Scientist: The target is a CHY-type domain-containing protein from an unclassified Hymenobacter: MPLAPISLAGTDMNARTQCAHYHSERDIIALRLKCCDTFYGCIQCHEEAAGHAPVVWPKADFATHAVYCGNCHTTLSISSYLACANTCPACSAAFNPGCANHYPLYFEQ

The starting nanobody, numbered sequentially along its chain, is: EVQLVESGGGLVQTGDSLRLSCAASGSTSSIQDMAWFRQAPGKQRELVARVTRDGTTSYADFAKVRFTISRDTAKQTVYLQMSSLRPEDTAVYYCAVVINNEVYWGQGTQVTVSS

In silico complex, binder last:
């Protein structure tokens, strides 16, 4: 059985998932919301491309691999991402610590 | 469309070397990164290594010393040279490619390392 592809989207988004809204060196994360199968570069990318309201992940679903590292293309569980101290556990790339200000847009608090 | 064909897996003994290959065919001009992942029985699929179009590499910690990823752009083929294999390296090894905004996977090749 073949593995399903990973699908990503974003406004002017590159292969490292840097988009029109967030494109610093450390802006290398894409996230999938509970409403979608696609990983988006940020919440604004979702609002611009998706035809539906965002649905955040409840804590019961934090084992879901809803975080994508744009450096190494690994998906991470929400739990692993929240515990990673802004460093990809697979490839050691640095993530932007400012993303923590946006966690309520993706994850139940 | 892109098709990926992995080869080079097999049964080997502890300490042996193997070279995995993954040939991409079809609409390959848009390929960005190429990578190897692996999945052992009962474990999650994990990064082994990835290589960018310009040859920049990243490795998982377990792979840094013993494995080398390389890429032949003319053949659109990615390789994984594995040395000093251990039973813990037993897994299905998957080739992956990044094209536009999608990650595509090969069917996988089994590597089994006996003690």
């Amino acid at each position: 059985m073949p593995l399903a592809p990973i699908s990503l989207a974003g406004t002017d988004m590159n292969a490292r998932t840097q988009c029109a809204h967030y494109h610093s060196e450390r802006d290398i994360i894409a996230l999938r919301l509970k409403c979608c199968d696609t990983f988006y570069g940020c919440i604004q990318c979702h609002e611009e491309a998706a035809g539906h309201a965002p649905v955040v992940w409840p804590k019961a679903d934090f084992a879901t691999h809803a975080v994508y590292c744009g450096n190494c293309h690994t998906t991470l569980s929400i739990s692993s991402y929240l515990a990673c101290a802004n460093t990809c556990p697979a490839c050691s790339a640095a993530f932007n610590p400012g993303c923590a200000n946006h966690y309520p847009l993706y994850f139940e608090q | 469309e892109v098709q990926l064909v992995e080869s080079g897996g097999g049964l080997v003994q502890t300490g042996d070397s193997l070279r995995l290959s993954c040939a991409a065919s079809g609409s390959t001009s848009s390929i960005q990164d190429m990578a190897w992942f692996r999945q052992a029985p009962g474990k999650q699929r994990e990064l082994v290594a990835r290589v960018t179009r310009d040859g920049t590499t990243s490795y998982a910690d377990f792979a840094k010393v013993r494995f080398t990823i390389s890429r032949d752009t003319a053949k659109q083929t990615v390789y994984l040279q594995m040395s000093s294999l251990r039973p813990e390296d037993t897994a299905v090894y998957y080739c992956a490619v990044v094209i536009n905004n999608e990650v595509y996977w090969g069917q996988g090749t089994q590597v089994t390392v006996s003690s």

All structures and binding outcomes here are computed rather than measured.

True or false: with N101Y, the binder is predicted to bind less well than the starting template.

Colleague: True, far less well. N101, in the binder's CDR3, rests against target strand residue L8, and their backbones share a hydrogen bond. With tyrosine, no reliable binding pose emerges, so the small asparagine may suit this spot better than a ring.

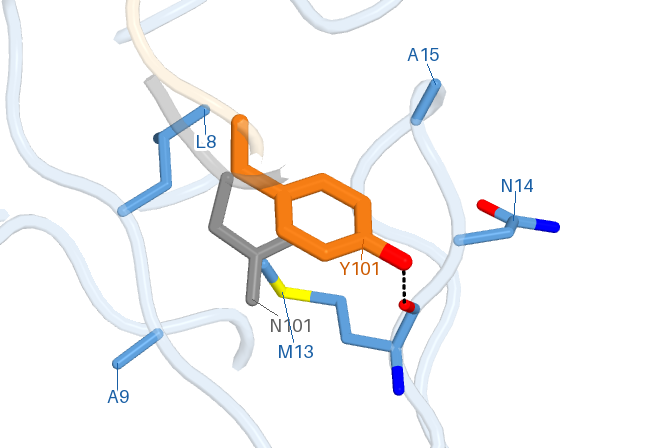
N101Y near target L8 and M13, with the old side chain gray, the new one orange and target residues blue. Only one of the repeated predictions is pictured each time, with dashes for its possible hydrogen bonds; only those that persist from model to model count as bonds in the text.

Scientist: How does V103E affect the computed favourability of binding?

Colleague: It drops sharply. CDR3's V103 pairs its backbone with target I6 and nestles against target I6 and Y68. Glutamate leaves the pose uncertain, probably because burying a charge among those hydrophobic groups is costly.

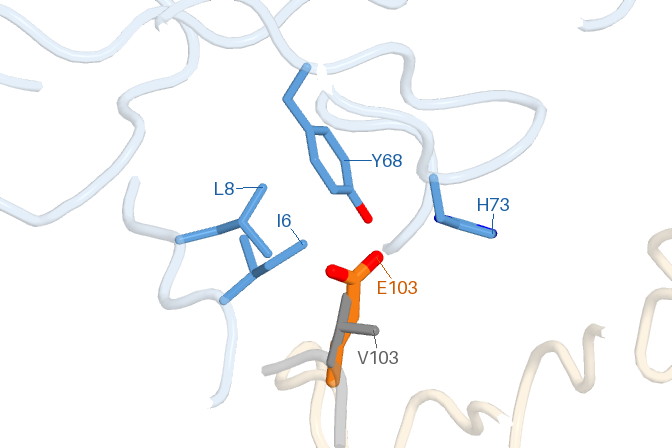
V103E laid onto the template's pose, near target I6 and Y68.

Scientist: Would N101H/Y104K be worth keeping?

Colleague: No, predicted binding declines steeply. Histidine keeps the backbone bond to target L8 but loses the packing there. In CDR3, Y104 lies against target P5, whereas lysine finds no lasting partner, and binder E102 meets P5 instead. Either mutation could be responsible.

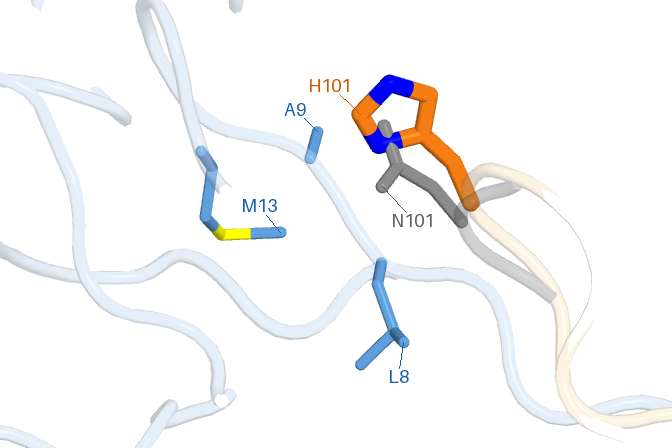
N101H near target L8, A9 and M13.

Scientist: Statement: V98I would impair recognition of the target. True?

Colleague: True, and severely, in the prediction. CDR3's V98 sits against target strand residue H73. Isoleucine adds just one carbon, yet no dependable pose remains, which suggests a snug fit.

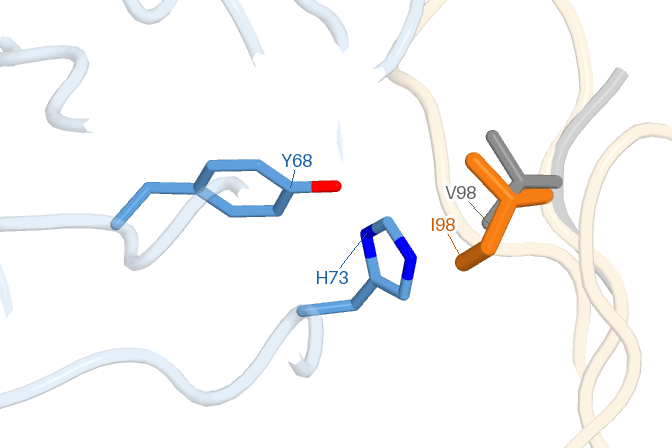
V98I laid onto the template's pose, near target Y68 and H73.

Scientist: Would swapping the template for Y59N/E102T improve our hit?

Colleague: Yes, it is a predicted improvement and becomes the template. In CDR2, Y59 grazes target A90 and C91, and asparagine grazes only A90. In CDR3, E102 hydrogen-bonds to target S7, while threonine merely brushes target P5, I6 and L8. The contacts don't explain the gain. Threonine's liking for strands might help, but neither mutation can be credited alone.

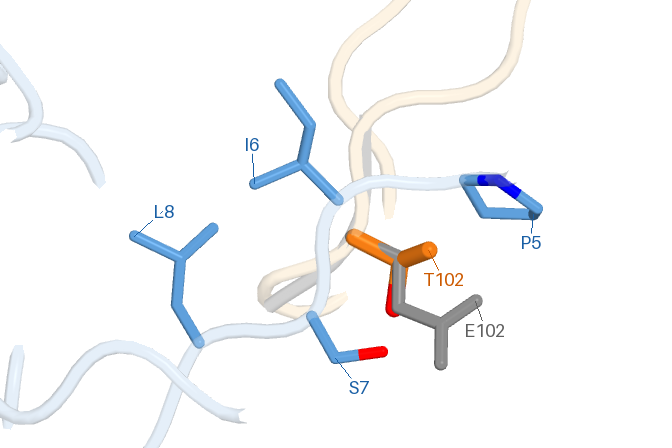
E102T near target P5, I6, S7 and L8.

Scientist: Does R50K improve binding?

Colleague: No, modelled binding is far worse. CDR2's R50 hydrogen-bonds to both the backbone and side chain of target N71 and presses on target C72. Lysine keeps the backbone bond and still touches N71, but loses the side-chain bond and the C72 contact. Both sit near the target's positive R16, so arginine's advantage probably lies in its broad tip, which can donate several hydrogen bonds.

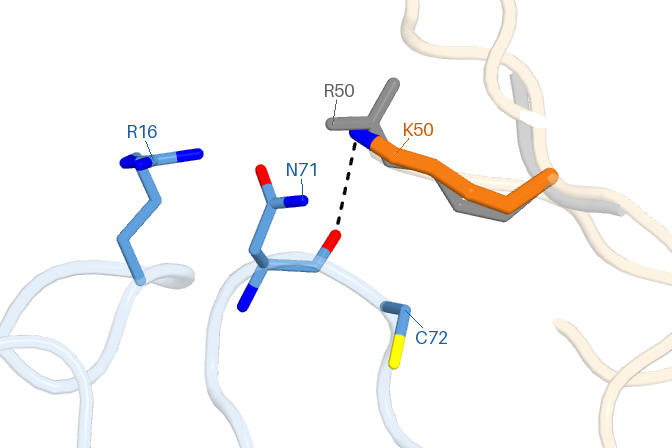
R50K near target R16, N71 and C72.

Scientist: True or false: N101Y, made on the updated template, weakens predicted binding.

Colleague: True, by a wide margin. Tyrosine gives up asparagine's backbone bond and packing with target L8 and holds no steady contact. Binder W105 also loses touch with target I6, hinting that the disturbance spreads along the paired strands.

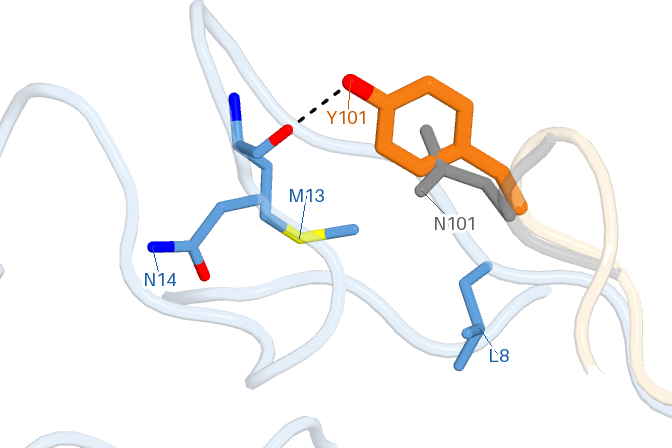
N101Y near target L8, M13 and N14.

Scientist: What does Y104L do to the computed favourability of binding?

Colleague: It goes up, and this variant becomes the template. Tyrosine and leucine both lie against target P5, so no new partner accounts for it. A compact aliphatic side chain may simply fit the proline ring better.

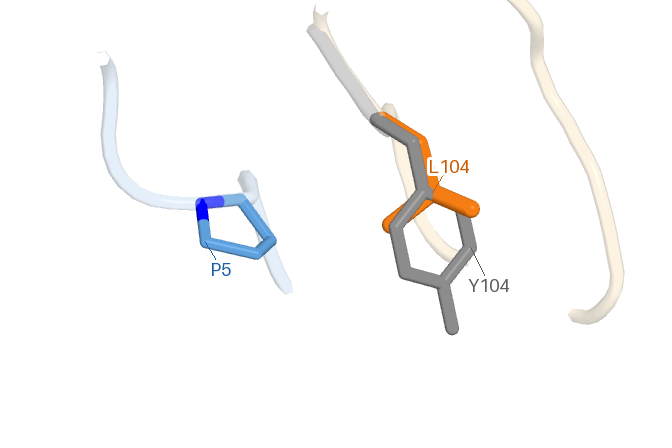
Y104L beside target P5.

Scientist: If R50M/V98D were adopted, would it be worth keeping?

Colleague: No, predicted binding falls heavily, with no trustworthy pose. Methionine cannot supply arginine's hydrogen bonds to target N71, and aspartate puts a charge where valine meets target H73. Either could do the damage.

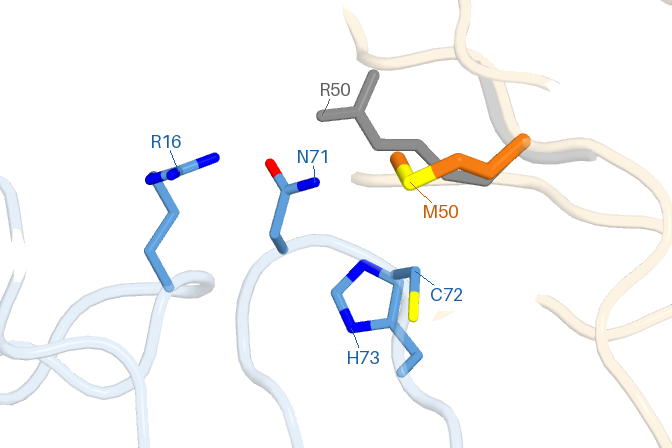
R50M laid onto the template's pose, near target R16, N71 and C72.

Scientist: Statement: V103Q/L104N would impair recognition. True?

Colleague: True, it is predicted to suffer greatly, and the pose becomes uncertain. Two polar amides replace the side chains covering target I6, Y68 and P5. Losing that hydrophobic contact is a likely cause, though the two effects can't be separated.

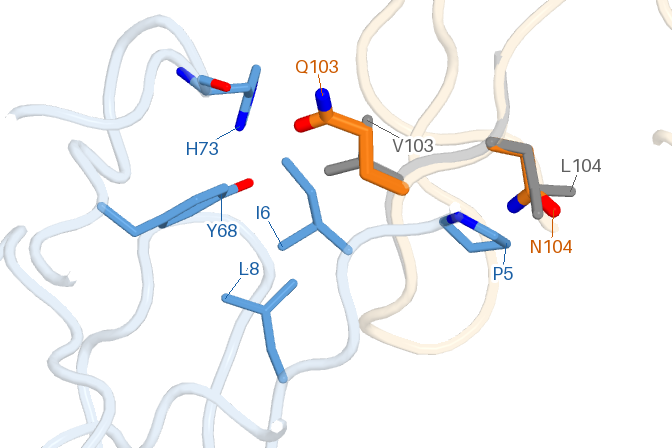
V103Q/L104N laid onto the template's pose, near target P5, I6 and Y68.

Scientist: Would moving to D33N/V103F improve our hit?

Colleague: No, it is a large predicted setback, without a convincing pose. CDR1's D33 touches and hydrogen-bonds to target H73, and neutral asparagine may be a weaker partner. Phenylalanine could also crowd valine's place by target I6 and Y68.

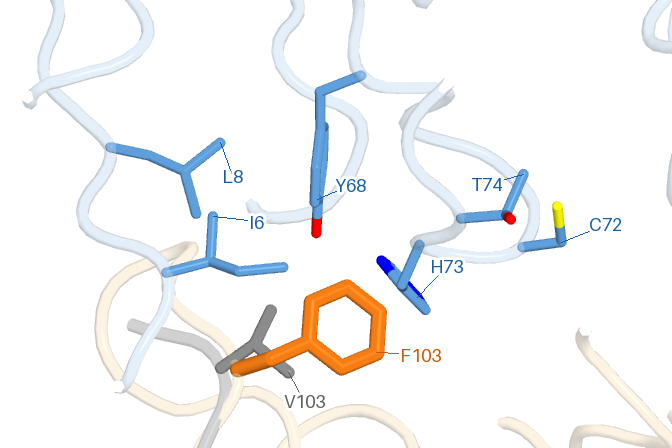
V103F laid onto the template's pose, near target I6, Y68 and H73.

Scientist: Does V98T/T102E improve binding?

Colleague: No, computed binding is much worse, and no pose is reliable. Threonine has valine's shape but brings a hydroxyl to the contact with target H73. Glutamate replaces a threonine that only skims the target strand. Since earlier designs dock well with E102, I suspect V98T more, although it is not isolated.

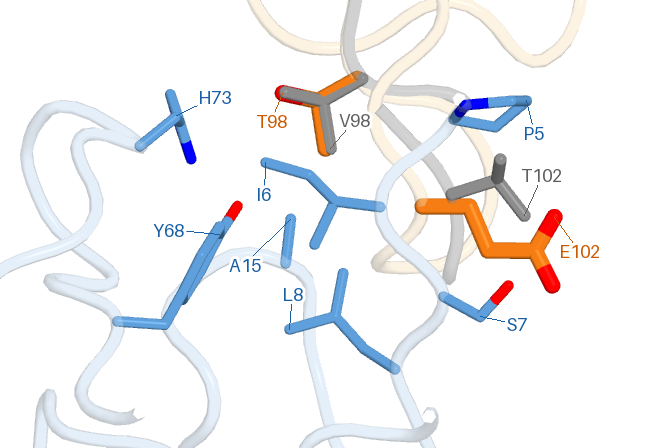
V98T/T102E laid onto the template's pose, near target I6, S7 and H73.

Scientist: True or false: with D33R/N101R, predicted binding falls below the template's.

Colleague: True, far below, with no credible pose. One long, positive side chain replaces the aspartate bonded to target H73, and another replaces the asparagine against target L8. Charge or bulk at either site could be the problem.

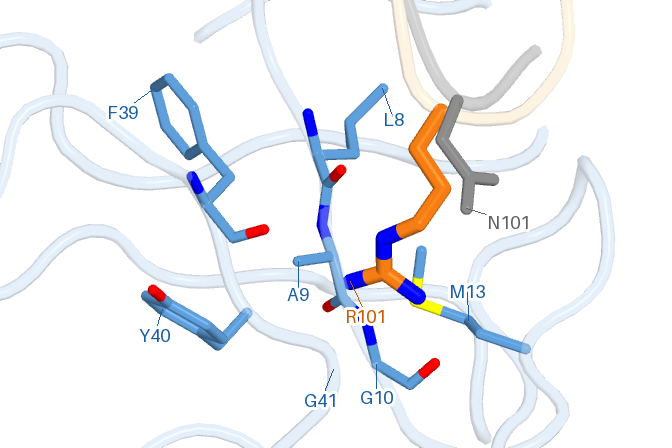
N101R laid onto the template's pose, near target L8, M13 and Y40.

Scientist: How is the computed favourability of binding affected by S58M/T102N?

Colleague: It goes down a long way. CDR2's S58 just brushes target N71 and C91, while methionine presses on target C72 and C91. Meanwhile, binder L47 loses target A90 and binder R50 loses target C72, so methionine may be displacing useful neighbours. Asparagine at 102 stays in light contact, trading target L8 for S7, and may share the blame.

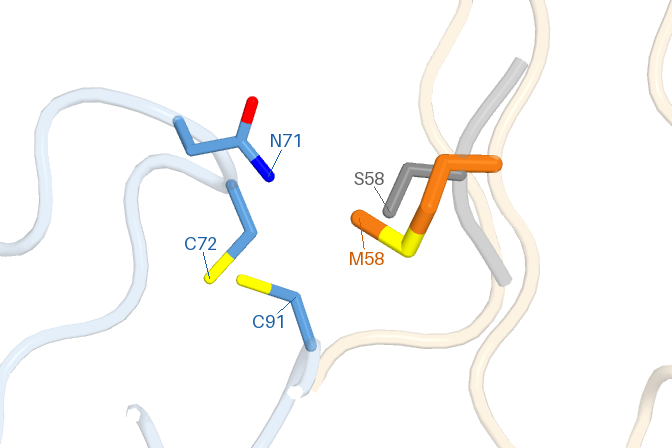
S58M near target N71, C72 and C91.

Scientist: Would R50K/S58T be worth adopting?

Colleague: No, predicted binding declines. Threonine meets target C91 more firmly than serine does, but lysine again loses the bond to target N71's side chain and the contact with C72. The drop is milder than with R50K alone, but the template also differs, so threonine can't be credited.

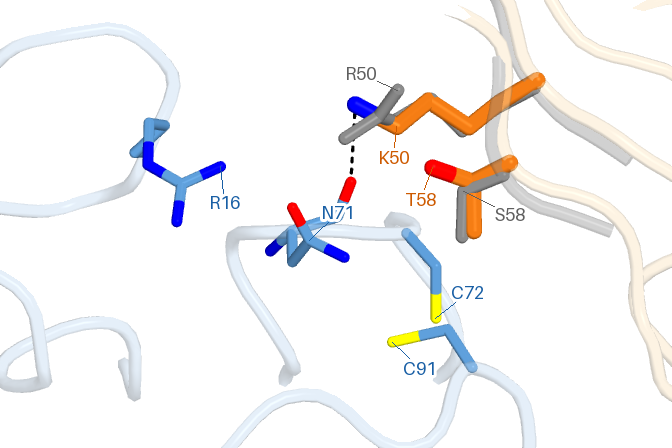
R50K/S58T near target R16, N71, C72 and C91.

Scientist: Statement: V103L would impair recognition. True?

Colleague: Not true; predicted recognition stays about the same, and the template stands. Leucine keeps the backbone bond and packing with target I6, while exchanging target Y68 for H73. The site seems to accept a slightly larger aliphatic side chain.

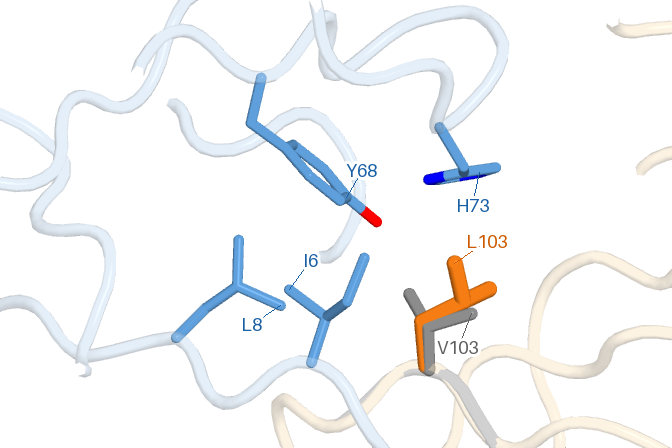
V103L near target I6, Y68 and H73.

Scientist: Would swapping in V103Y improve our hit?

Colleague: No, it is a major predicted setback. Valine's contacts with target I6 and Y68 give way to an uncertain pose. A rigid aromatic ring probably exceeds the room that leucine can still use.

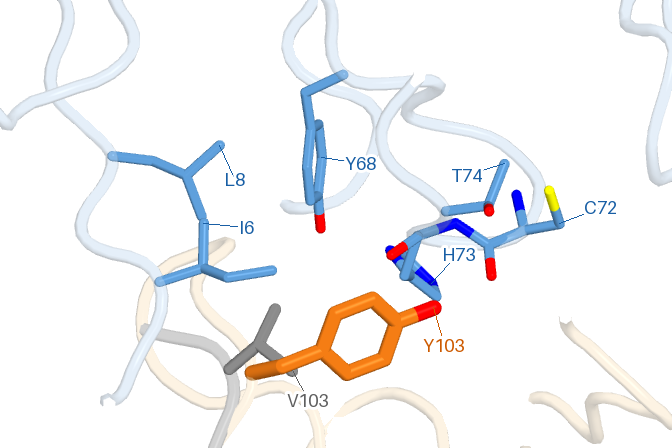
V103Y laid onto the template's pose, near target I6, Y68 and H73.

Scientist: Does Q32W improve binding?

Colleague: No, modelled binding is worse. CDR1's glutamine rests on target loop residue A15, and so does tryptophan. The larger ring finds no extra partner, and the contacts don't account for the loss.

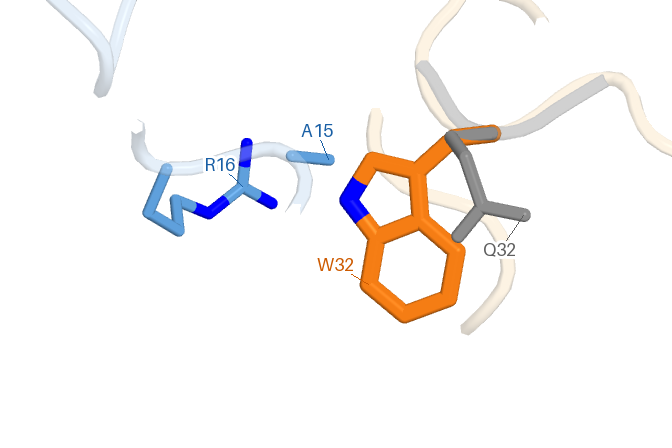
Q32W near target A15 and R16.

Scientist: True or false: with N101Y/V103M, the binder is predicted to bind less well than the template.

Colleague: True, much less well. Tyrosine keeps the target L8 contacts this time, and also packs on target M13 and hydrogen-bonds to its backbone. Methionine keeps the target I6 contacts and, like leucine, exchanges Y68 for H73. These contacts don't explain the drop. Tyrosine's poor showing on its own makes it the likelier cause, but methionine is not cleared.

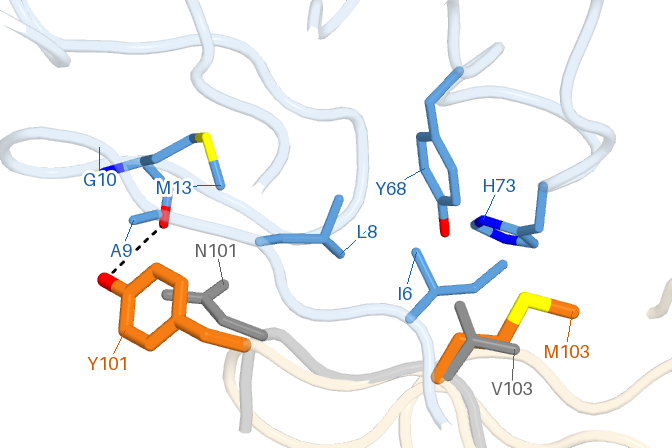
N101Y/V103M near target I6, L8, M13 and H73.

Scientist: Which design is best overall, and what does this target want?

Colleague: The best carries Y59N/E102T/Y104L and is predicted to bind far better than the start, with a confidently modelled interface: EVQLVESGGGLVQTGDSLRLSCAASGSTSSIQDMAWFRQAPGKQRELVARVTRDGTTSNADFAKVRFTISRDTAKQTVYLQMSSLRPEDTAVYYCAVVINNTVLWGQGTQVTVSS

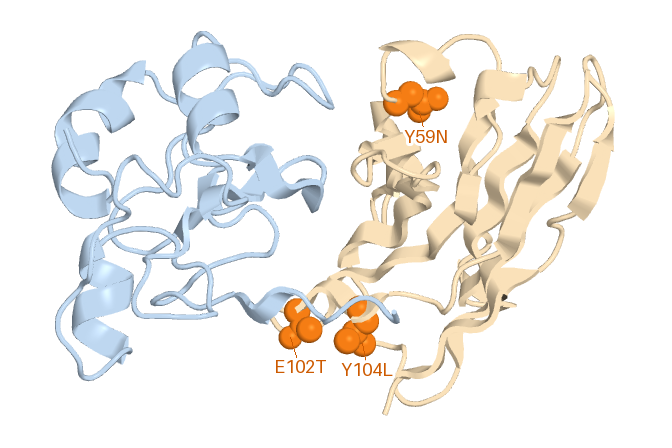
The final complex, with the target pale blue, the binder pale orange and side chains that differ from the start as orange spheres.

Colleague: The predictions favor a CDR3 that pairs with the target's strand, through backbone bonds from binder 101 to L8 and from binder 103 to I6. They favor asparagine at 101, valine or leucine at 103, and leucine over tyrosine at 104, against target P5. N59 and T102 are favored as a pair.

Around target H73, they favor keeping the binder's small, hydrophobic V98 and hydrogen-bonding D33, the latter changed only alongside other mutations. At binder 50, arginine serves target N71 and C72 better than lysine, and at 32, glutamine does better than tryptophan.

The framework contributes too, though these positions are never varied. Binder F37 covers target H73 and T74, and binder L47 meets target C72, A90 and C91. Binder R45, Y94 and W105 gather around target L3, and binder Q44 hydrogen-bonds to target H65.

The predictions argue against bulky side chains at binder 101, charged or aromatic ones at 103, and even modest enlargement at 98. Variants that add contacts can still fare worse, so they favor preserving the close fit over reaching for more of the target.